Researcher: The binder covers a largely hydrophobic patch where a target helix runs beside neighbouring loops, with charged residues around the rim. The target is PTS mannose transporter subunit IIAB from an Erysipelotrichaceae bacterium, possibly just one domain of it.

Target sequence: MLITKESILLQCSITEKEQIIRSMAEHALQINRISEVEPFVQAVLHREAEFSTGVGYGIAIPHGKSHVVKEAFVLFCRVEHVDWTSLDGTDVDMIFMIGVPEVDSSNEHLKILALLSRKLMKDEFRQALRVAGSEDEVMDVLAKWEII

Starting minibinder: DKFDFSEFDFDKLEAELAKAAHDGGSSEHKKRLRKALESLRKAYPDVRAELKRLIEASGGSGSEKERKKEKKVISQLRKIRFAISMAYQFLLV

Here is the predicted structure of the unmutated complex.
């Protein structure tokens, strides 16, 4: 599945962008979504260096295509006001990390981005994710909005 | 030239993003999207200045009608910024 209950990280005290990316990649390893941390972190950082994934509304979508990704996945993490060098200069409080397999990536990356774009533009969806009090509540929001 | 906020169509941009995802990001489709986004990007810095100018021209009257109009413009500006940022993620695939 693209996202499961284990993919949801509601407690993160890290306040630095690259450390958050590494911490989320370590979690992806722990839940068996990637086989190695460093190649994935480097893929994400290389993509991030080309153009910030801070897309507005307090949202970042760090993403990478790598041979260490077994199947496309999304991790959701809430953080406290992190500088993501977003275009509009605003901080990020919600992060969707996306991993895509290098070999099997023809449309998956674009499909994930298109889905997230449609849903995250809606105030109601963003507010529901911000106020969710548990991983189960986040999963309920994702199901209601047809992400899962 | 000043950005005409009334000419921006969020529904059309969302449809182009969905089409790009469906078609697998064909070279011709990405080219059209890049051209449209560069046009919007060039116009975007002026939107904030124009909004500030409109607020000041209203004299800070604070009428409820004027405040609702300003809120609407600010909301659409945020949507444009988000849409531009998301669309650029497709171009870097």
């Amino acid at each position: 599945m693209l996202i499961t209950k284990e993919s949801i990280l509601l407690q993160c005290s890290i306040t630095e962008k690259e450390q958050i990316i590494r911490s989320m990649a370590e979690h992806a390893l722990q839940i068996n979504r990637i086989s190695e941390v460093e190649p994935f972190v480097q893929a994400v950082l290389h993509r991030e260096a080309e153009f910030s994934t801070g897309v507005g509304y307090g949202i970042a979508i760090p993403h990478g295509k790598s041979h260490v990704v077994k199947e496309a996945f999304v991790l959701f993490c809430r953080v406290e006001h992190v500088d993501w060098t977003s275009l509009d200069g605003t901080d990020v409080d919600m992060i969707f990390m996306i991993g895509v397999p290098e070999v099997d990536s023809s449309n998956e990356h674009l499909k994930i981005l298109a889905l997230l774009s449609r849903k995250l533009m809606k105030d109601e969806f963003r507010q529901a994710l911000r106020v969710a009090g548990s991983e189960d509540e986040v999963m309920d929001v994702l199901a209601k909005w047809e992400i899962i | 030239d000043k950005f005409d906020f009334s000419e921006f169509d969020f529904d059309k941009l969302e449809a182009e993003l969905a089409k790009a995802a469906h078609d697998g990001g064909s070279s011709e489709h990405k080219k059209r999207l890049r051209k449209a986004l560069e046009s919007l990007r060039k116009a975007y810095p002026d939107v904030r200045a124009e909004l500030k100018r409109l607020i000041e021209a209203s004299g800070g009257s604070g009428s409820e009608k004027e405040r609702k109009k300003e809120k609407k413009v600010i909301s659409q500006l945020r949507k444009i910024r988000f849409a531009i940022s998301m669309a650029y993620q497709f171009l870097l695939v």

Modeller: All structures and binding effects here are inferred by computation, and none is measured. The binder's third helix makes most of the starting contacts, with a little help from its first. Substitutions are always in the binder, and each design is compared with the incumbent, the best so far.

Researcher: What about lysine 79 to histidine with phenylalanine 82 to tryptophan? Lys79 makes a backbone hydrogen bond to target Tyr57, while Phe82 nestles among target Val55, Tyr57, Ser117, Leu120 and Met121.

Modeller: Predicted binding is reduced, and no reliable pose emerges. Tryptophan may be too bulky there, though either substitution could be responsible.

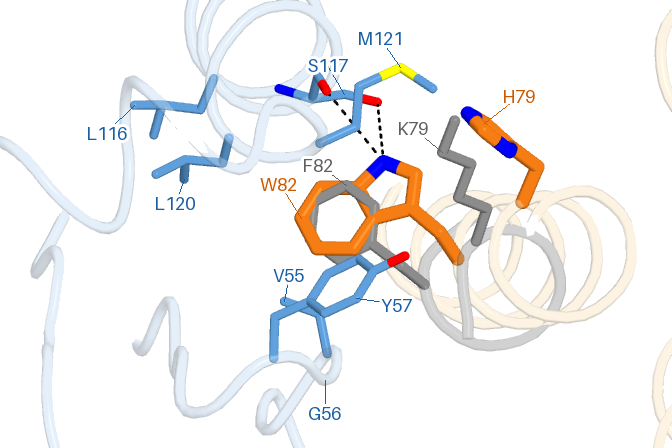
Binder Trp82 and His79 near target Val55, Tyr57 and Met121, with old side chains gray, new ones orange and target residues blue. These views use one predicted model apiece and draw its polar contacts as dashes; a bond that most other predictions lack is treated as absent in the text.

Researcher: And alanine 21 to lysine with glutamine 89 to asparagine? Ala21 touches target Leu110. Gln89 hydrogen-bonds to the target's Ser52 backbone and lies against Thr53, Val55, Ile61 and Leu113.

Modeller: This comes out behind in the prediction, its placement uncertain. The shorter asparagine may not reach that backbone.

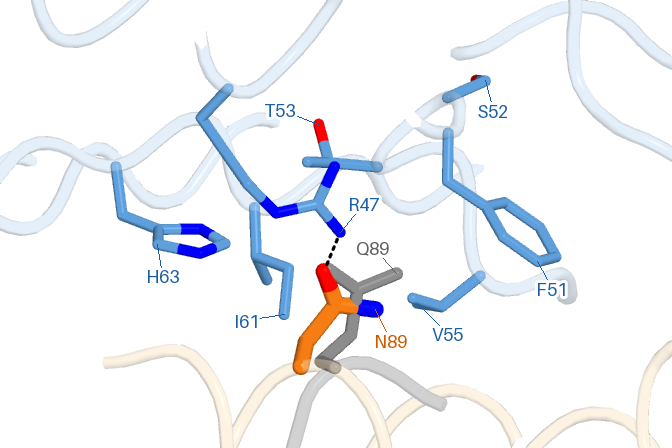
Glutamine 89 to asparagine, near target Ser52, Thr53 and Ile61.

Researcher: Alanine 83 to glutamine with leucine 92 to phenylalanine? Ala83 grazes target Met121. Leu92 rests on target Arg47 and Phe51, with a backbone hydrogen bond to the arginine.

Modeller: Predicted binding is essentially unchanged, so the incumbent stays. Gln83 meets target Met121 and Phe92 adds target Glu50, but the hydrogen bond and some first-helix contacts disappear, perhaps cancelling the gains.

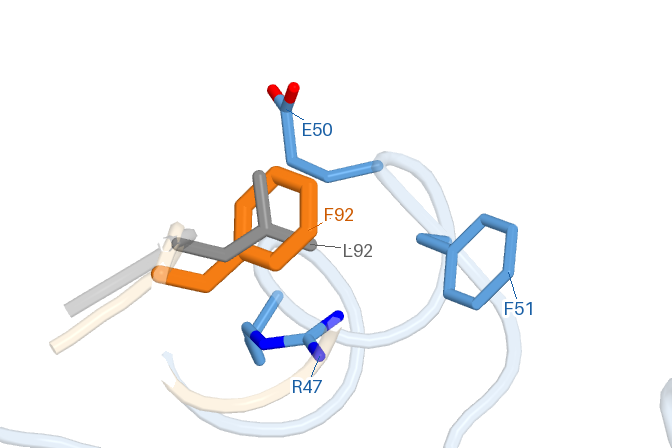
Leucine 92 to phenylalanine, beside target Arg47, Glu50 and Phe51.

Researcher: Lysine 79 to asparagine with glutamine 89 to glutamate, at the hydrogen bonds to target Tyr57 and Ser52?

Modeller: That is expected to be a much weaker binder, with no dependable pose. Glutamate lacks glutamine's side-chain donor and may bury a charge.

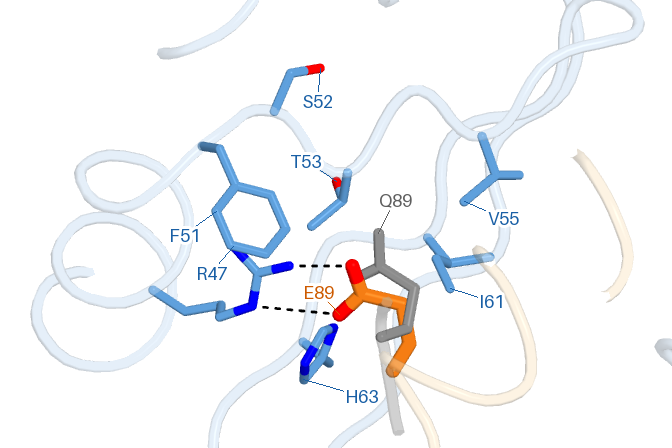
Glutamine 89 to glutamate, near target Ser52, Thr53 and Val55.

Researcher: Glutamate 14 to glutamine, where it touches target Arg118, with glutamine 89 to isoleucine, beside target Ser52?

Modeller: The pair is predicted to weaken binding, and the pose is unresolved. Isoleucine's side chain cannot hydrogen-bond, which may matter.

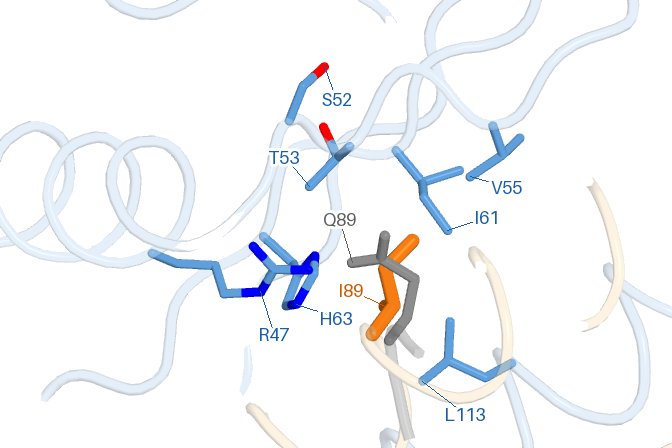
Glutamine 89 to isoleucine, near target Ser52, Ile61 and Leu113.

Researcher: Phenylalanine 82 to histidine with leucine 92 to arginine? The old residues contact target Leu120 and Phe51, respectively.

Modeller: It comes out far behind in the prediction, without a trustworthy pose. Both make hydrophobic contacts more polar, and Arg92 might repel target Arg47.

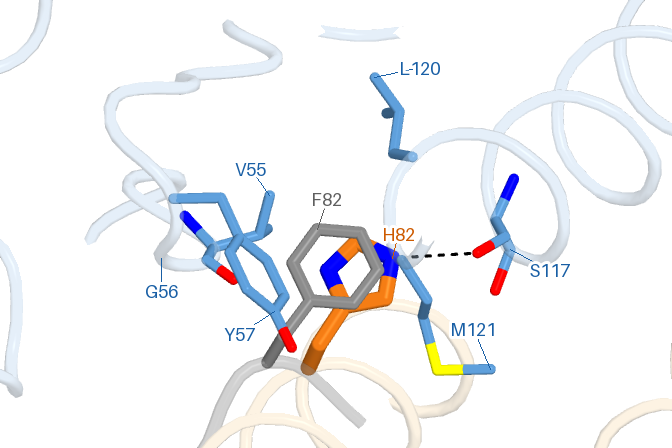
Phenylalanine 82 to histidine, among target Val55, Tyr57 and Leu120.

Researcher: Lysine 79 to leucine, by target Tyr57, with methionine 86 to arginine? Met86 sits among target Val55, Ile61, Leu113 and Ser117.

Modeller: Predicted binding is sharply reduced, with no clear placement. A charge in that greasy hollow is a plausible cause.

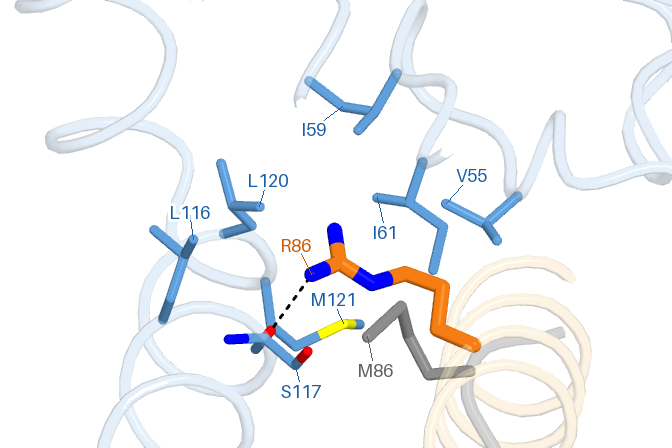
Methionine 86 to arginine, near target Val55, Ile61 and Ser117.

Researcher: Consider phenylalanine 10 to lysine, alanine 20 to valine, arginine 81 to leucine and phenylalanine 90 to isoleucine. Phe10 and Ala20 brush target Met121 and Leu110, respectively. Arg81 forms a salt bridge with target Asp88 and hydrogen-bonds to the Gly54 and Val55 backbone. Phe90 covers target Leu110, Leu113 and Ala114.

Modeller: The prediction is about level, and the incumbent remains. Lys10 meets target Met121, Val20 has no steady contact, Leu81 touches target Leu87, and Ile90 keeps only target Leu113. New contacts from binder Arg41, Arg48 and Leu51 may offset the losses.

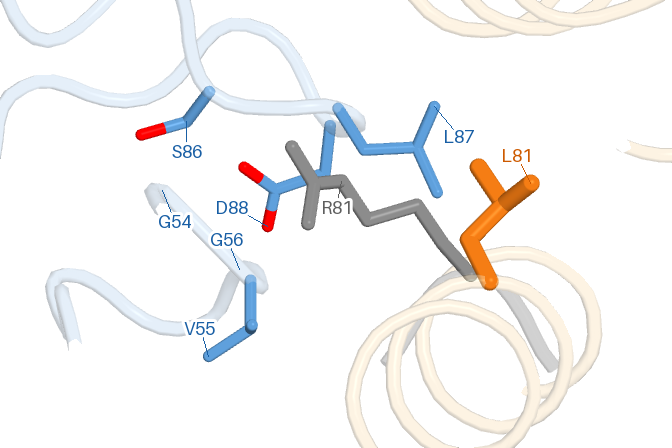
Arginine 81 to leucine, near target Val55, Leu87 and Asp88.

Researcher: What of glutamate 14 to histidine, proline 45 to alanine, arginine 78 to asparagine and phenylalanine 90 to valine? Glu14 touches target Arg118, Pro45 has no steady contact, Arg78 leans on target Tyr57, and Phe90 covers target Leu110, Leu113 and Ala114.

Modeller: Predicted binding is greatly improved, and all four carry forward. His14 hydrogen-bonds to the side chain and backbone of target Ser117 and lies against Arg118 and Met121. Asn78 keeps target Tyr57, Val90 keeps target Leu113, and Ala45 stays clear. Binder Leu17 and Ala21 gain contacts with target Ala114 and Asn107. The smaller valine may let the first helix settle closer, though no substitution is isolated.

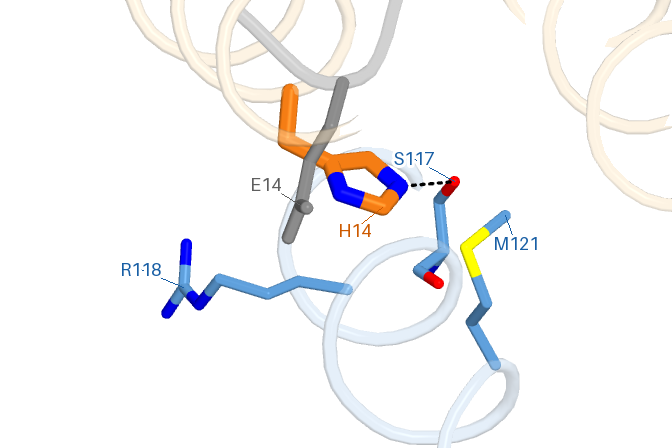
Glutamate 14 to histidine, beside target Ser117, Arg118 and Met121.

Researcher: Leucine 13 to phenylalanine with alanine 18 to glutamate? Leu13 has no steady target contact, and Ala18 skims target Ala114.

Modeller: This comes out ahead in the prediction and becomes the incumbent. Binder Glu18 and Asp11 form salt bridges with target Arg118, whose backbone now hydrogen-bonds to binder His14. Phe13 only grazes target Ser117, so complementary charge seems the likelier explanation.

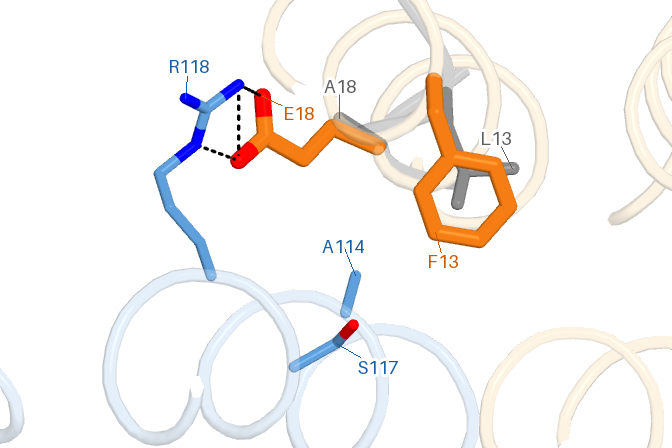
Alanine 18 to glutamate and leucine 13 to phenylalanine, near target Ala114, Ser117 and Arg118.

Researcher: Phenylalanine 13 to asparagine with glutamate 18 to glutamine, at those same contacts with target Ser117 and Arg118?

Modeller: It is expected to be a weaker binder. Asn13 loses contact and neutral Gln18 merely brushes target Ala114 and Arg118. Binder Asp11's salt bridge and His14's bonds to the target backbone also vanish, suggesting an interdependent network.

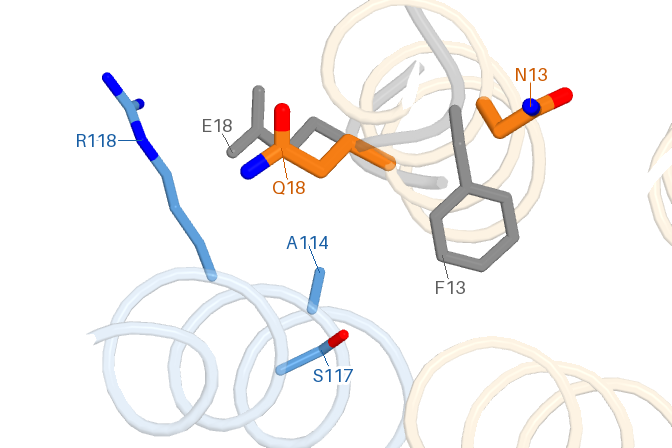
Glutamate 18 to glutamine and phenylalanine 13 to asparagine, near target Ser117 and Arg118.

Researcher: Phenylalanine 10 to leucine, phenylalanine 13 to leucine, lysine 79 to phenylalanine and valine 90 to leucine? The old residues meet target Met121, Ser117, Tyr57 and Leu113, respectively.

Modeller: These are predicted to weaken binding greatly. Phe79 keeps its backbone bond and adds target Met121, and Leu90 adds target Leu110. But Leu10 and Leu13 make no steady contact, and the same Asp11 and His14 bonds go. The first helix may have shifted.

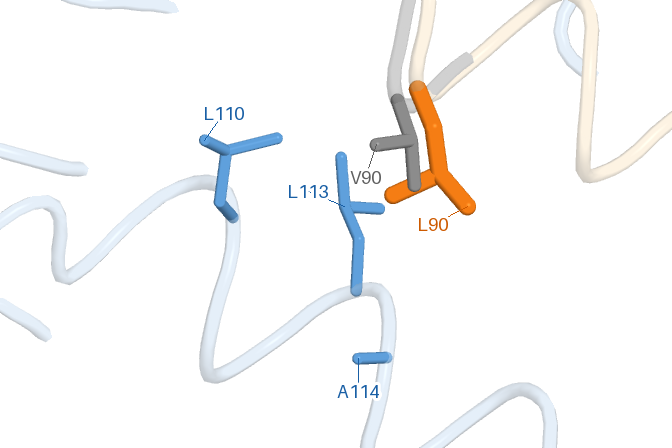
Valine 90 to leucine, beside target Leu110, Leu113 and Ala114.

Researcher: Arginine 81 to histidine with methionine 86 to leucine? Arg81 now touches target Leu87 and Asp88, and Met86 fills the hollow by target Ile61.

Modeller: Predicted binding is much reduced, and the pose is doubtful. Branched leucine may fit less well than flexible methionine, but His81 could also contribute.

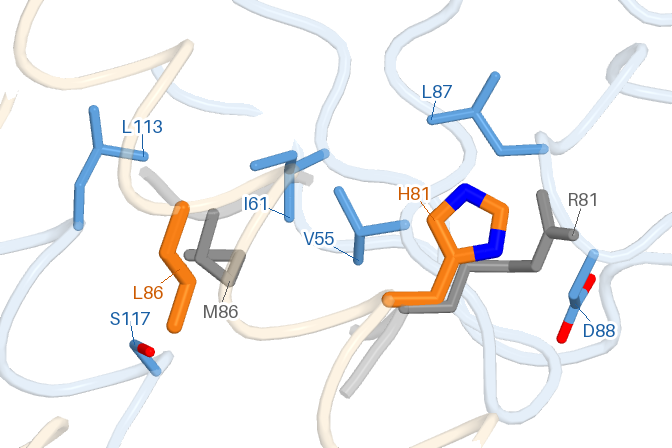
Arginine 81 to histidine and methionine 86 to leucine, overlaid on the earlier pose near target Ile61, Asp88 and Leu113.

Researcher: Phenylalanine 82 to tryptophan, against target Leu120, with glutamine 89 to tryptophan? Gln89 now hydrogen-bonds to target Arg47 as well as Ser52.

Modeller: The design falls far behind in the prediction, with no credible pose. The large rings probably crowd these enclosed sites.

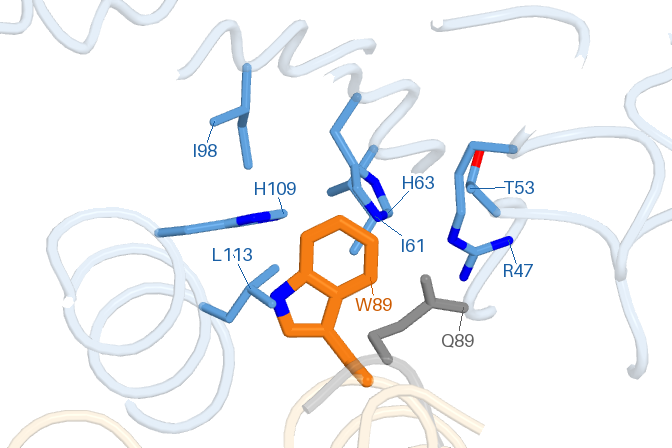
Glutamine 89 to tryptophan, overlaid on the earlier pose near target Arg47, Ile61 and Leu113.

Researcher: Histidine 22 to alanine with isoleucine 74 to glutamine? His22 rests on target Lys111, while Ile74 has no steady target contact.

Modeller: They are predicted to strengthen binding, giving a new incumbent. Ala22 just reaches target Asn107 and Gln74 stays clear, so the contacts don't explain the gain.

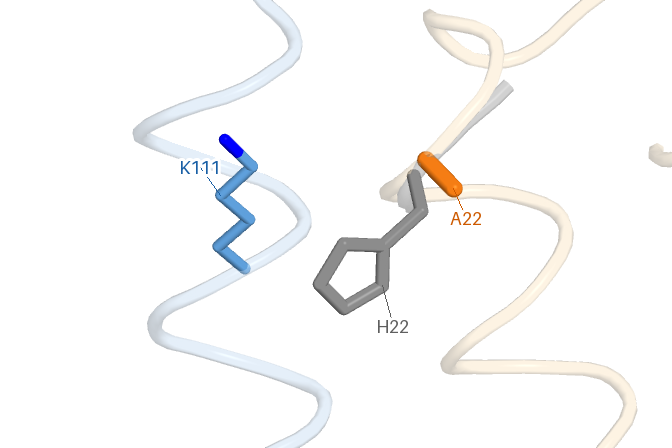
Histidine 22 to alanine, near target Lys111.

Researcher: Serine 61 to glycine, in a loop without steady target contact, with alanine 83 to serine, which grazes target Met121?

Modeller: Expect a much weaker binder from this prediction. Neither position changes its contacts, yet binder His14 loses its bonds to the target backbone, and binder Asp11 trades target Arg118 for Lys122. Why is unclear.

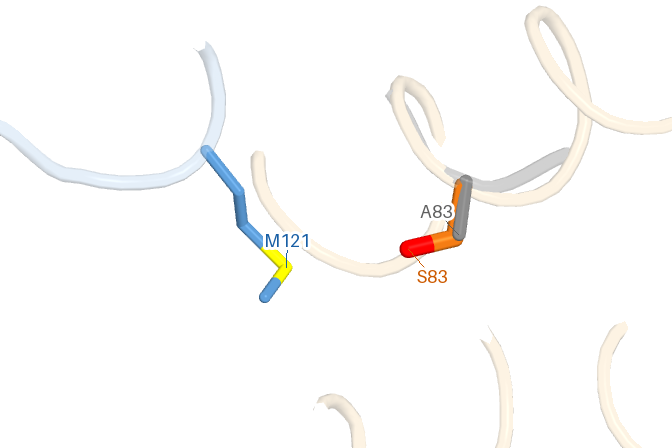
Alanine 83 to serine, beside target Met121.

Researcher: Leucine 17 to methionine, methionine 86 to glutamine, tyrosine 88 to methionine and valine 93 to isoleucine? In order, the old residues touch target Ala114, the Ile61 hollow, Phe51, and His109 with Leu110.

Modeller: Predicted binding drops steeply, leaving no convincing pose. Polar Gln86 is one suspect among four.

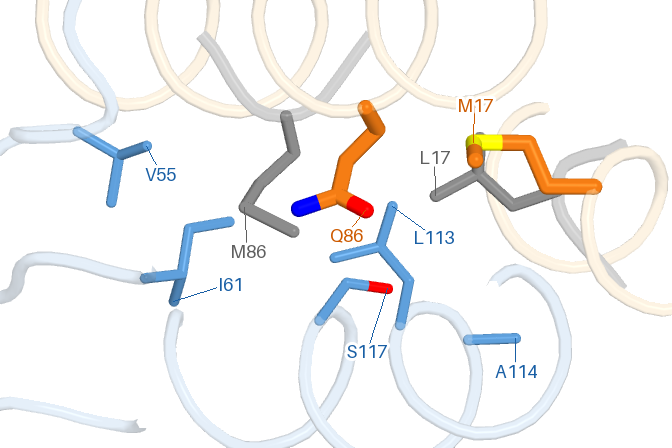
Methionine 86 to glutamine and leucine 17 to methionine, near target Ile61, Leu113 and Ala114.

Researcher: Which design is best overall?

Modeller: The one carrying Phe13, His14, Glu18, Ala22, Ala45, Gln74, Asn78 and Val90. It comes out far ahead of the start in the prediction, with a confidently modelled interface.

Final sequence: DKFDFSEFDFDKFHAELEKAAADGGSSEHKKRLRKALESLRKAYADVRAELKRLIEASGGSGSEKERKKEKKVQSQLNKIRFAISMAYQVLLV

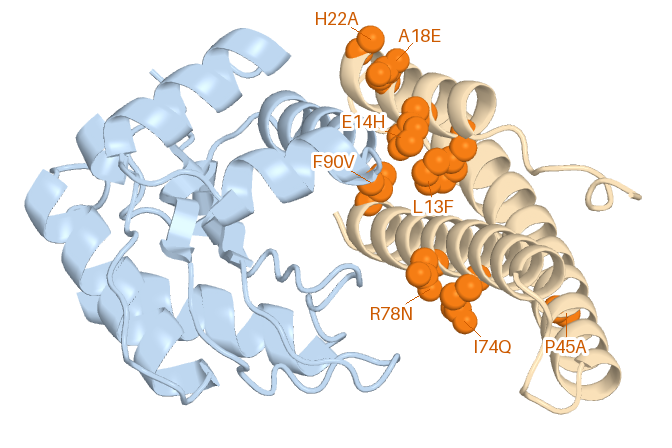
The final complex, with the target pale blue, the binder pale orange and substituted side chains as orange spheres.

Researcher: What does this target want from a binder?

Modeller: The predictions favor hydrophobic Phe82 and Met86 over the target's Val55, Ile61 and Leu120 surface, and Gln89's neutral amide reaching the target's Ser52 backbone. Every design replacing these fell behind, though always alongside other substitutions. Binder Tyr88 and Leu92 cover target Phe51, and compact Val90 suffices against target Leu113. On the first helix, the predictions favor His14 hydrogen-bonding to target Ser117, flanked by acidic Asp11 and Glu18 pairing with target Arg118. They disfavor extra bulk, added polarity or charge at the central positions, and changes that loosen the first helix's polar network.